The target is a DUF2513 domain-containing protein from Escherichia coli, and the sequence used here may be a single domain of it. The site lies on helices near its C-terminal end, and the binder is a nanobody (VHH) of 120 residues.

Target sequence: MKIDLEIMKTIFNVLIDSPDVFIKNTELSDAVPDENALYFHFLLMLDNGFITGTDLLSTPESTGVHSGRDKVSFRCRYIRLSQRGLDFANALNQPKIMTRLKKICMDASMDILVSTGKSLMSNWIQEQLHL

Starting nanobody: DVQLVESGGGLVQAGGSLGLSCAASGTIHSSAIMGWYRQAPGKQREMVATSFSPSNLEYADSAKGRFTISRDNAKNTVYLQMNSLKPEDTAVYYCNYGYFRSSDELHEYWGQGTQVTVSS

Residues are numbered sequentially along each chain, not by an antibody scheme. The site runs roughly from the target's Lys96 to Gln128 and mixes charged, polar and hydrophobic side chains. Every structure and outcome here comes from computer prediction, and none from experiment. Each design is made from, and compared with, the best one so far, called the template, which at first is the starting nanobody.

## Alanine at 103

What happens when S103A removes a hydroxyl from CDR3? The modelled interface deteriorates sharply, and the template stays. The nanobody's Ser103 only grazes the target's Trp124 and Gln128, yet with alanine there the complex has no reliable predicted arrangement. Such light contacts do not explain so large an effect. The hydroxyl may help shape the loop, but that is an inference.

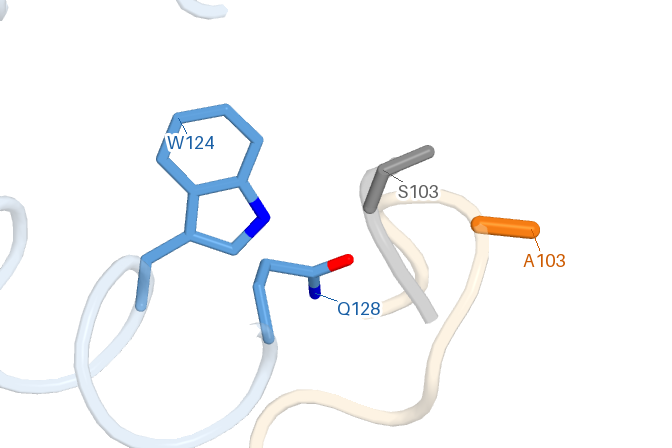
S103A near the target's Trp124 and Gln128, with the old side chain in gray, the new one in orange and target residues in blue. The close-ups each come from a single predicted structure, whose polar contacts are dashed; a bond that most other predictions lack is treated as absent in the text.

## Tryptophan and histidine in CDR2

How does E58W+Y59H fare? It scores far below the template and is dropped. The nanobody's Glu58 lies against the target's Ile112 and hydrogen-bonds to Ser115, while its neighbor Tyr59 just brushes Ile112. After the change, the nanobody cannot be placed with confidence. A rigid indole may be too bulky for this spot, though the histidine could also be responsible.

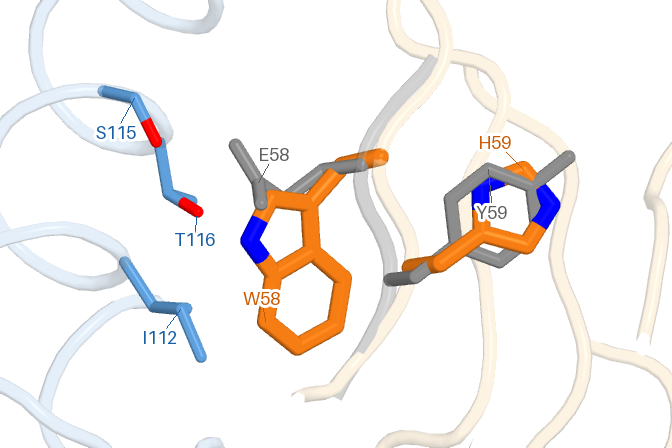
E58W+Y59H laid onto the template's pose, beside the target's Ile112, Ser115 and Thr116.

## Threonine at 52

Can F52T stand in for a CDR2 aromatic ring? Predicted binding is greatly reduced, so Phe52 remains. Its ring rests on the target's Thr116, Ser119 and Leu120, and its backbone hydrogen-bonds to Asn123. The threonine design finds no dependable binding position. A short, partly polar side chain probably cannot cover the stretch of helix that the ring spans.

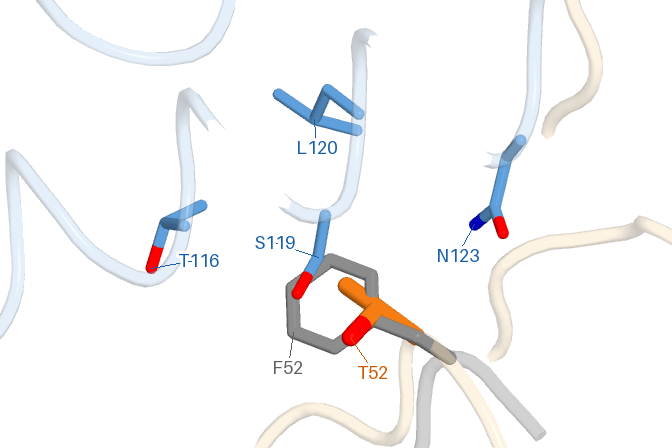
F52T with the target's Thr116, Ser119, Leu120 and Asn123.

## Tyrosine at 58, alanine at 103

What comes of E58Y+S103A? The pair is computed to be strongly unfavorable and is not kept. In the template, Glu58 meets the target's Ile112 and Ser115, and Ser103 sits at the edge of Trp124 and Gln128; in the new design, the placement is too uncertain to assign contacts. Since S103A causes a large loss by itself, this result says little about tyrosine.

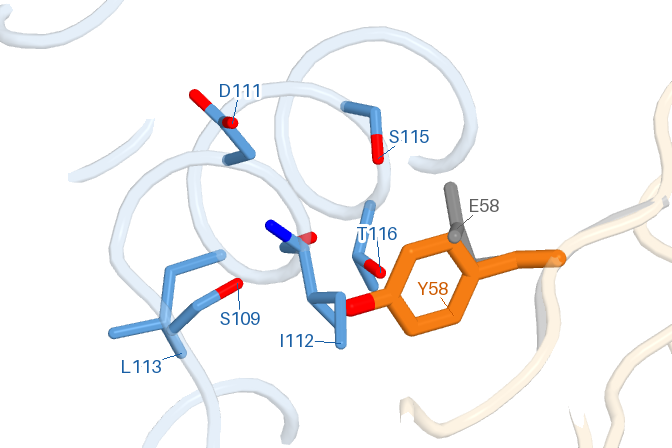
E58Y laid onto the template's pose, among target residues including Asp111, Ile112, Ser115 and Thr116.

## Glutamine at 33

Does I33Q, in CDR1, suit this surface? Computed binding goes down steeply, and the template is retained. The nanobody's Ile33 leans on the target's Asn123. Glutamine might seem a natural hydrogen-bonding partner for asparagine, but no convincing complex emerges. The likely need here is compact nonpolar bulk, which a flexible amide does not supply.

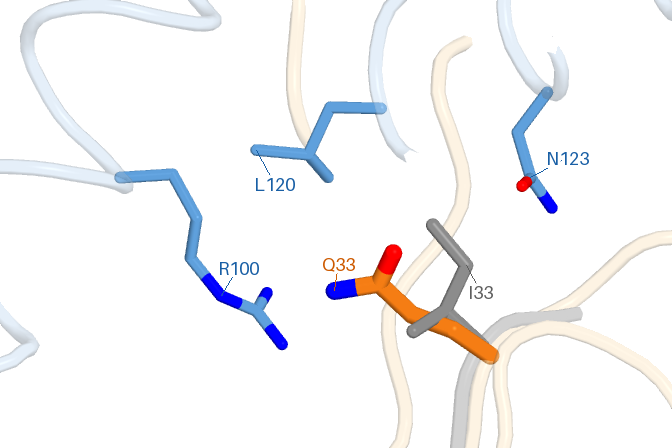
I33Q laid onto the template's pose, near the target's Arg100, Leu120 and Asn123.

## Serine and glutamate in CDR3

What does F100S+L106E do? The modelled interface deteriorates badly, and neither mutation goes forward. The nanobody's Phe100 reaches the target's Lys96, Ile97, Leu120, Asn123, Trp124 and Glu127, and Leu106 lies along Lys96 and Arg100. Glutamate could in principle pair with those positive residues, but the design has no trustworthy pose. Losing so much hydrophobic surface is a plausible cause, though the two mutations cannot be separated here.

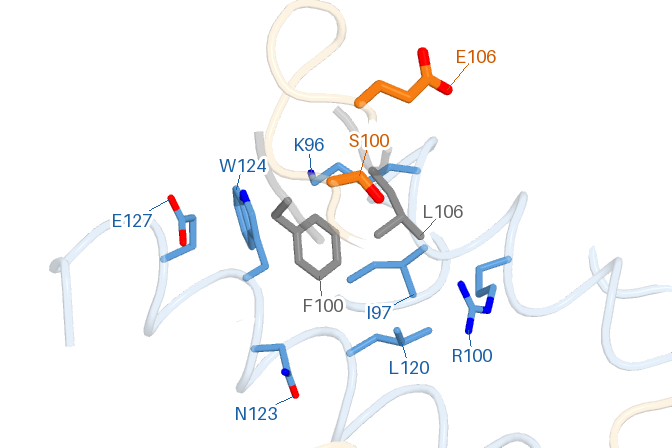
F100S+L106E laid onto the template's pose, with target residues including Lys96, Arg100, Leu120 and Trp124.

## Isoleucine at 58

What follows when E58I trades a charge for a branched hydrocarbon? Predicted binding is improved, and this design becomes the template. Glu58 offered contact with the target's Ile112 and a hydrogen bond to Ser115. Ile58 gives up that bond and nestles against Ile112, Ser115 and Thr116.

Nearby, the nanobody's Phe52 loses its contact with Thr116 and its backbone hydrogen bond to Asn123, yet the balance is favorable. A reasonable reading is that the surface around Ile112 prefers a nonpolar partner to a carboxylate, which is costly to strip of water.

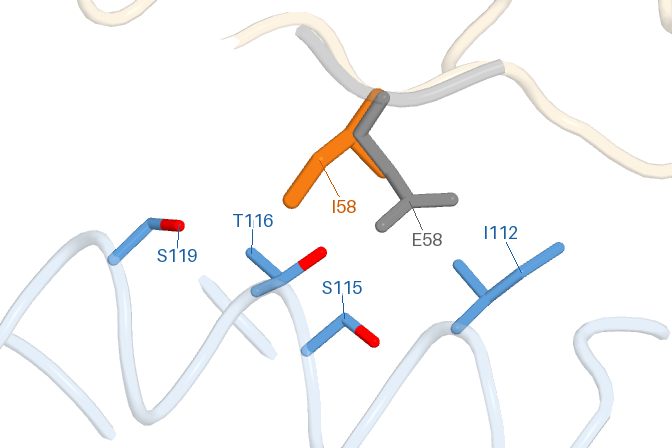
E58I beside the target's Ile112, Ser115, Thr116 and Ser119.

## Serine at 29

Does H29S, in CDR1, make a difference? Predicted binding is essentially unchanged, so the template keeps His29. The histidine has no consistent contact with the target, and serine only skims Glu127. A backbone hydrogen bond also appears between the nanobody's Met47 and the target's Ile104, without evident benefit. In this pose, position 29 seems too peripheral to matter much.

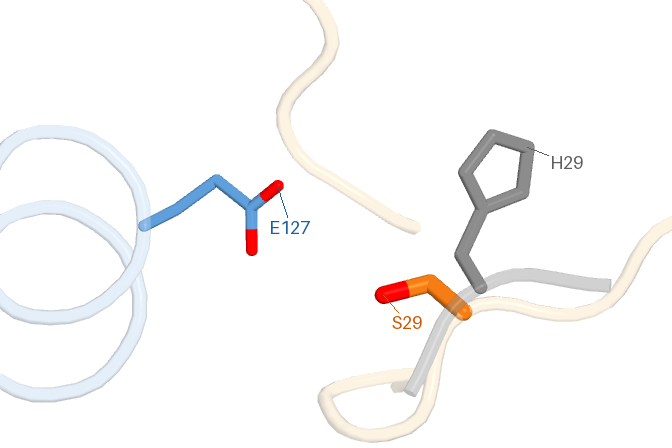
H29S near the target's Glu127.

## Serine and methionine in CDR2

Where does I58S+Y59M leave the interface? The design scores far below the template and is set aside. Ile58 covers the target's Ile112, Ser115 and Thr116, with Tyr59 at the margin of Ile112, whereas the new design cannot be docked with any certainty. Serine is probably too small to cover that patch, but removing the tyrosine ring may contribute too.

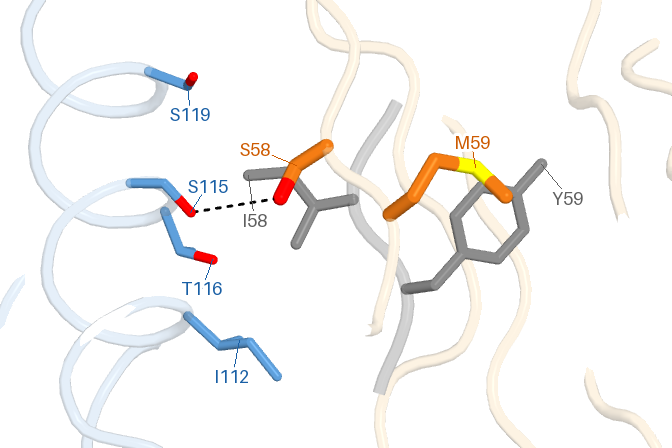
I58S+Y59M with the target's Ile112, Ser115, Thr116 and Ser119.

## Serine at 58, tyrosine at 105

And how does I58S+E105Y turn out? Computed binding again falls a long way, leaving the template in place. The design removes Ile58 from the target's Ile112 patch and replaces CDR3's Glu105, which lightly touches the target's Lys96. No reliable pose results. Both designs carrying Ser58 do poorly, which points toward that mutation, although it is never tested alone.

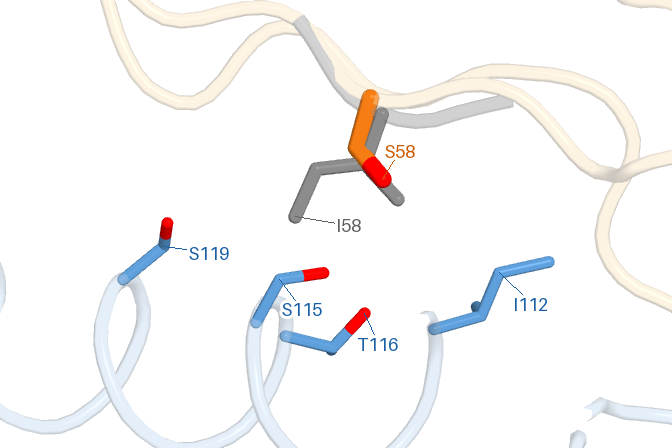
I58S beside the target's Ile112, Ser115, Thr116 and Ser119.

## Arginine at 96

Is there a place for N96R at the base of CDR3? It is computed to be highly unfavorable, and Asn96 stays. This nanobody asparagine hydrogen-bonds to the target's Arg100; with arginine in its place, the predicted binding mode becomes uncertain. A long, positive side chain facing the target's Arg100 and Lys103 would be expected to bring both repulsion and crowding.

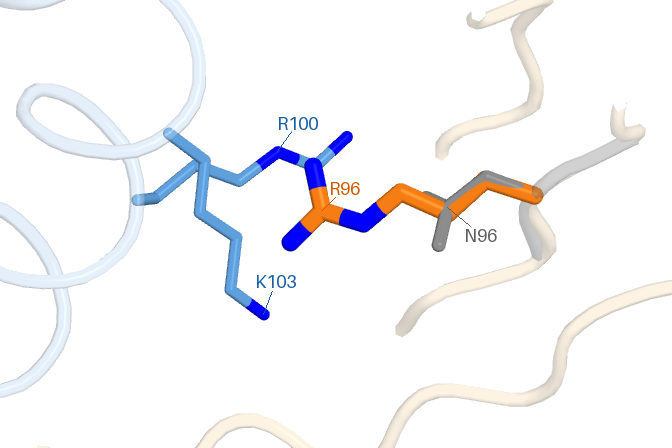
N96R laid onto the template's pose, near the target's Arg100 and Lys103.

## Alanine and asparagine in CDR3

What is the effect of S103A+L106N? Predicted binding is heavily reduced, and the pair is discarded. In the current template, Ser103 makes backbone hydrogen bonds with the target's Lys96 and Trp124, and Leu106 rests against Arg100. The new design settles into no credible complex. Asparagine would be a poorer match for the hydrocarbon stem of arginine, but the earlier result for S103A means it need not be the cause.

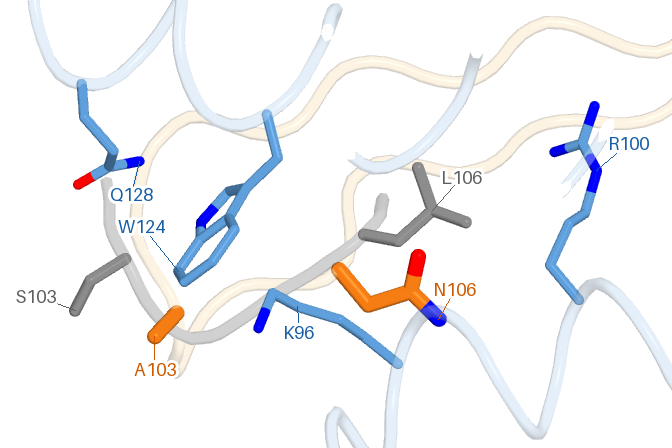
S103A+L106N laid onto the template's pose, with the target's Lys96, Arg100, Trp124 and Gln128.

## Histidine at 102, tyrosine at 108

How does CDR3 respond to S102H+E108Y? The modelled interface deteriorates severely, so the template holds. The nanobody's Ser102 has only glancing contact with the target's Trp124 and Gln128, but Glu108 forms salt bridges with Arg100 and Lys103. With both replaced, the nanobody's position is unresolved. The lost negative charge is the more obvious suspect, though histidine's part is unknown.

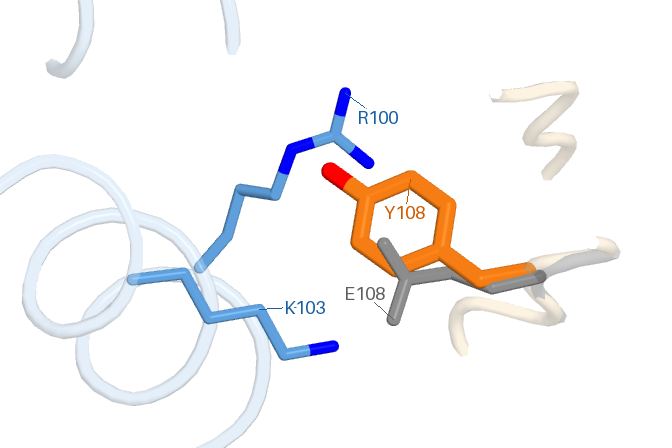
E108Y laid onto the template's pose, facing the target's Arg100 and Lys103.

## Leucine at 100

Can F100L substitute one hydrophobic residue for another? It scores far below the template, which keeps Phe100. The ring fits among the target's Lys96, Leu120, Asn123, Trp124 and Glu127, and leucine yields no well-defined complex. Hydrophobicity alone appears insufficient: the breadth and flatness of the ring probably matter, particularly beside Trp124.

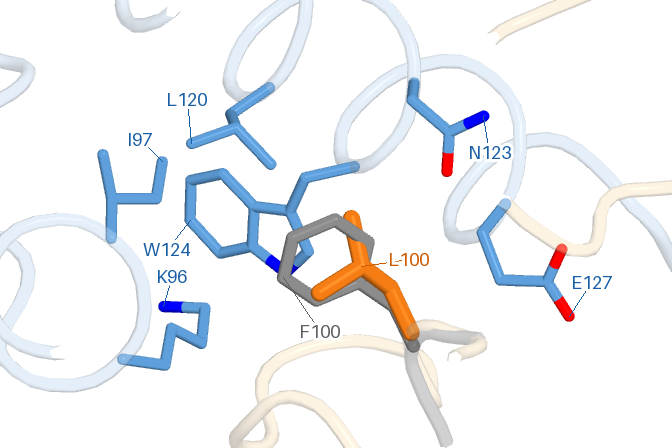
F100L laid onto the template's pose, among the target's Lys96, Ile97, Leu120, Asn123, Trp124 and Glu127.

## Glycine at 108

What if E108G removes a CDR3 side chain entirely? Computed binding drops sharply, and Glu108 is retained. Glycine cannot reproduce its salt bridges to the target's Arg100 and Lys103, and the prediction no longer places the nanobody reliably. Glycine may also loosen the loop, but the losses with both glycine and tyrosine are consistent with a need for negative charge here.

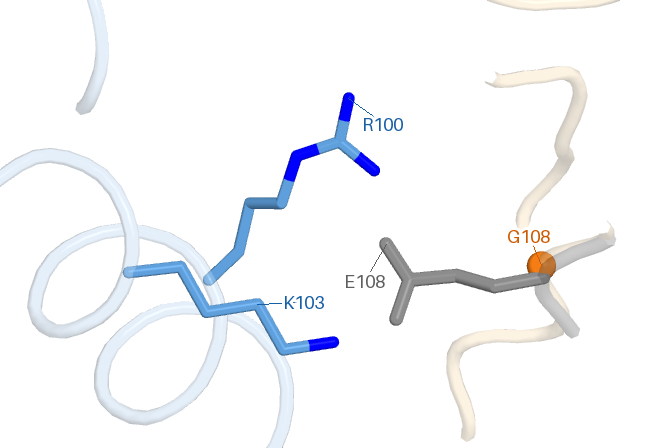
E108G laid onto the template's pose, near the target's Arg100 and Lys103.

## Serine at 29, leucine at 98

What does H29S+G98L bring? The modelled interface improves, and this design becomes the template. Neither His29 nor Gly98 had a lasting contact with the target. Now Leu98, in CDR3, presses against the target's Arg100 and Leu120, and Ser29 hydrogen-bonds to Asn123.

The pose also shifts. The nanobody's Ser31 gives up a hydrogen bond to the target's Glu127 and a backbone one to Asn123, and instead lies against Asn123 and hydrogen-bonds to it and to Gln126. Ile33 moves off Asn123. Because H29S alone made no real difference, leucine filling unused space is a plausible driver. G98L is never tested alone, however, and the gain may need both mutations.

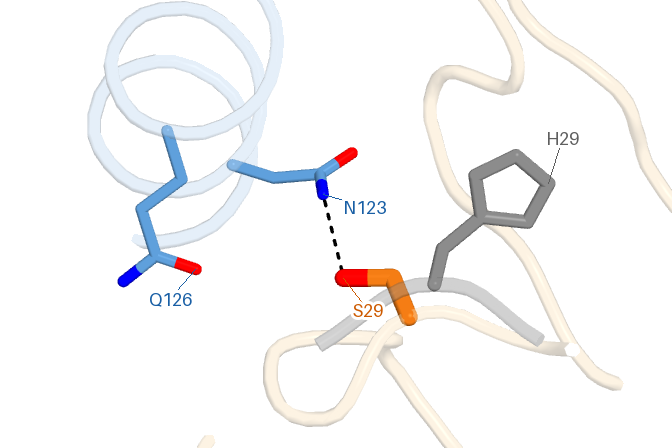
H29S with the target's Asn123 and Gln126, the previous nanobody laid onto the new pose.

## Tyrosines at 98 and 102

What do the larger side chains of L98Y+S102Y achieve? Predicted binding is reduced, and the template stands. Tyr98 contacts the same target residues as leucine, Arg100 and Leu120, and Tyr102 makes a backbone hydrogen bond to Glu127, which Ser102 merely brushed. But the nanobody's Ser103 loses its backbone hydrogen bond to Trp124, and Leu106 loses contact with Leu120. The added bulk may unseat neighboring parts of CDR3, though either tyrosine could be responsible.

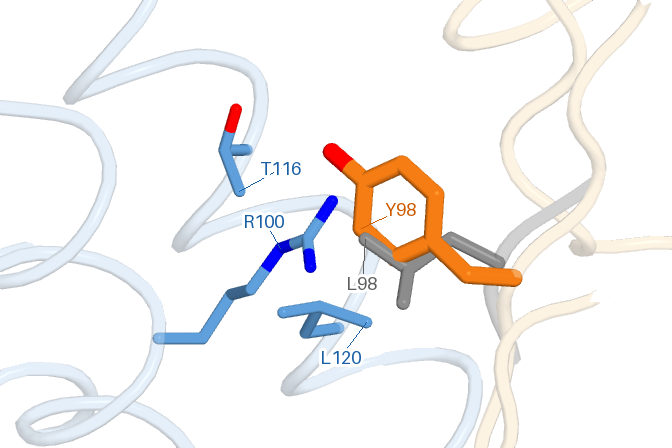
L98Y beside the target's Arg100, Thr116 and Leu120.

## What this target asks of a binder

The best design overall carries H29S+E58I+G98L. It scores far above the starting nanobody, and its predicted interface is moderately confident.

Final nanobody: DVQLVESGGGLVQAGGSLGLSCAASGTISSSAIMGWYRQAPGKQREMVATSFSPSNLIYADSAKGRFTISRDNAKNTVYLQMNSLKPEDTAVYYCNYLYFRSSDELHEYWGQGTQVTVSS

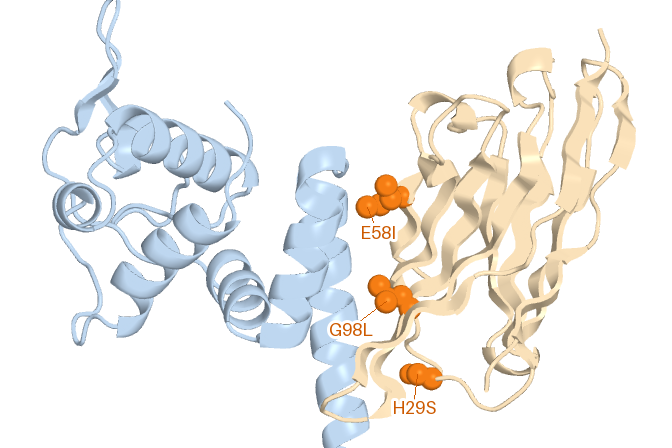
The final complex, with the target in pale blue, the nanobody in pale orange and the side chains that differ from the start as orange spheres.

The predictions favor nonpolar coverage along the target's helices. In CDR3, that means an aromatic Phe100 against the target's Lys96, Ile97, Leu120, Asn123 and Trp124, with Leu98 and Leu106 covering Arg100 and Leu120. Farther along, in the final pose, the nanobody's Ile33 meets Thr116, Ser119 and Leu120, the Phe52 ring meets Ile112, Ser115 and Thr116, and the branched Ile58 meets Asp111 and Ile112.

Around this core, the predictions favor an acidic Glu108 paired with the target's Arg100, and small polar residues elsewhere. The nanobody's Ser29 and Ser31 hydrogen-bond to Asn123, with Ser31 also reaching Gln126, and Asn56 bonds to Ser115. Ser103, which makes a backbone hydrogen bond to Trp124, is worth keeping even though its contacts do not explain its sensitivity.

The computed results argue against shrinking the rings at nanobody positions 52 and 100, putting a polar amide at 33, placing positive charge at 96 or removing the acid at 108. With less certainty, because the mutations came in pairs, they also discourage serine or large aromatics at 58, polar residues at 106 and extra bulk at 98 and 102.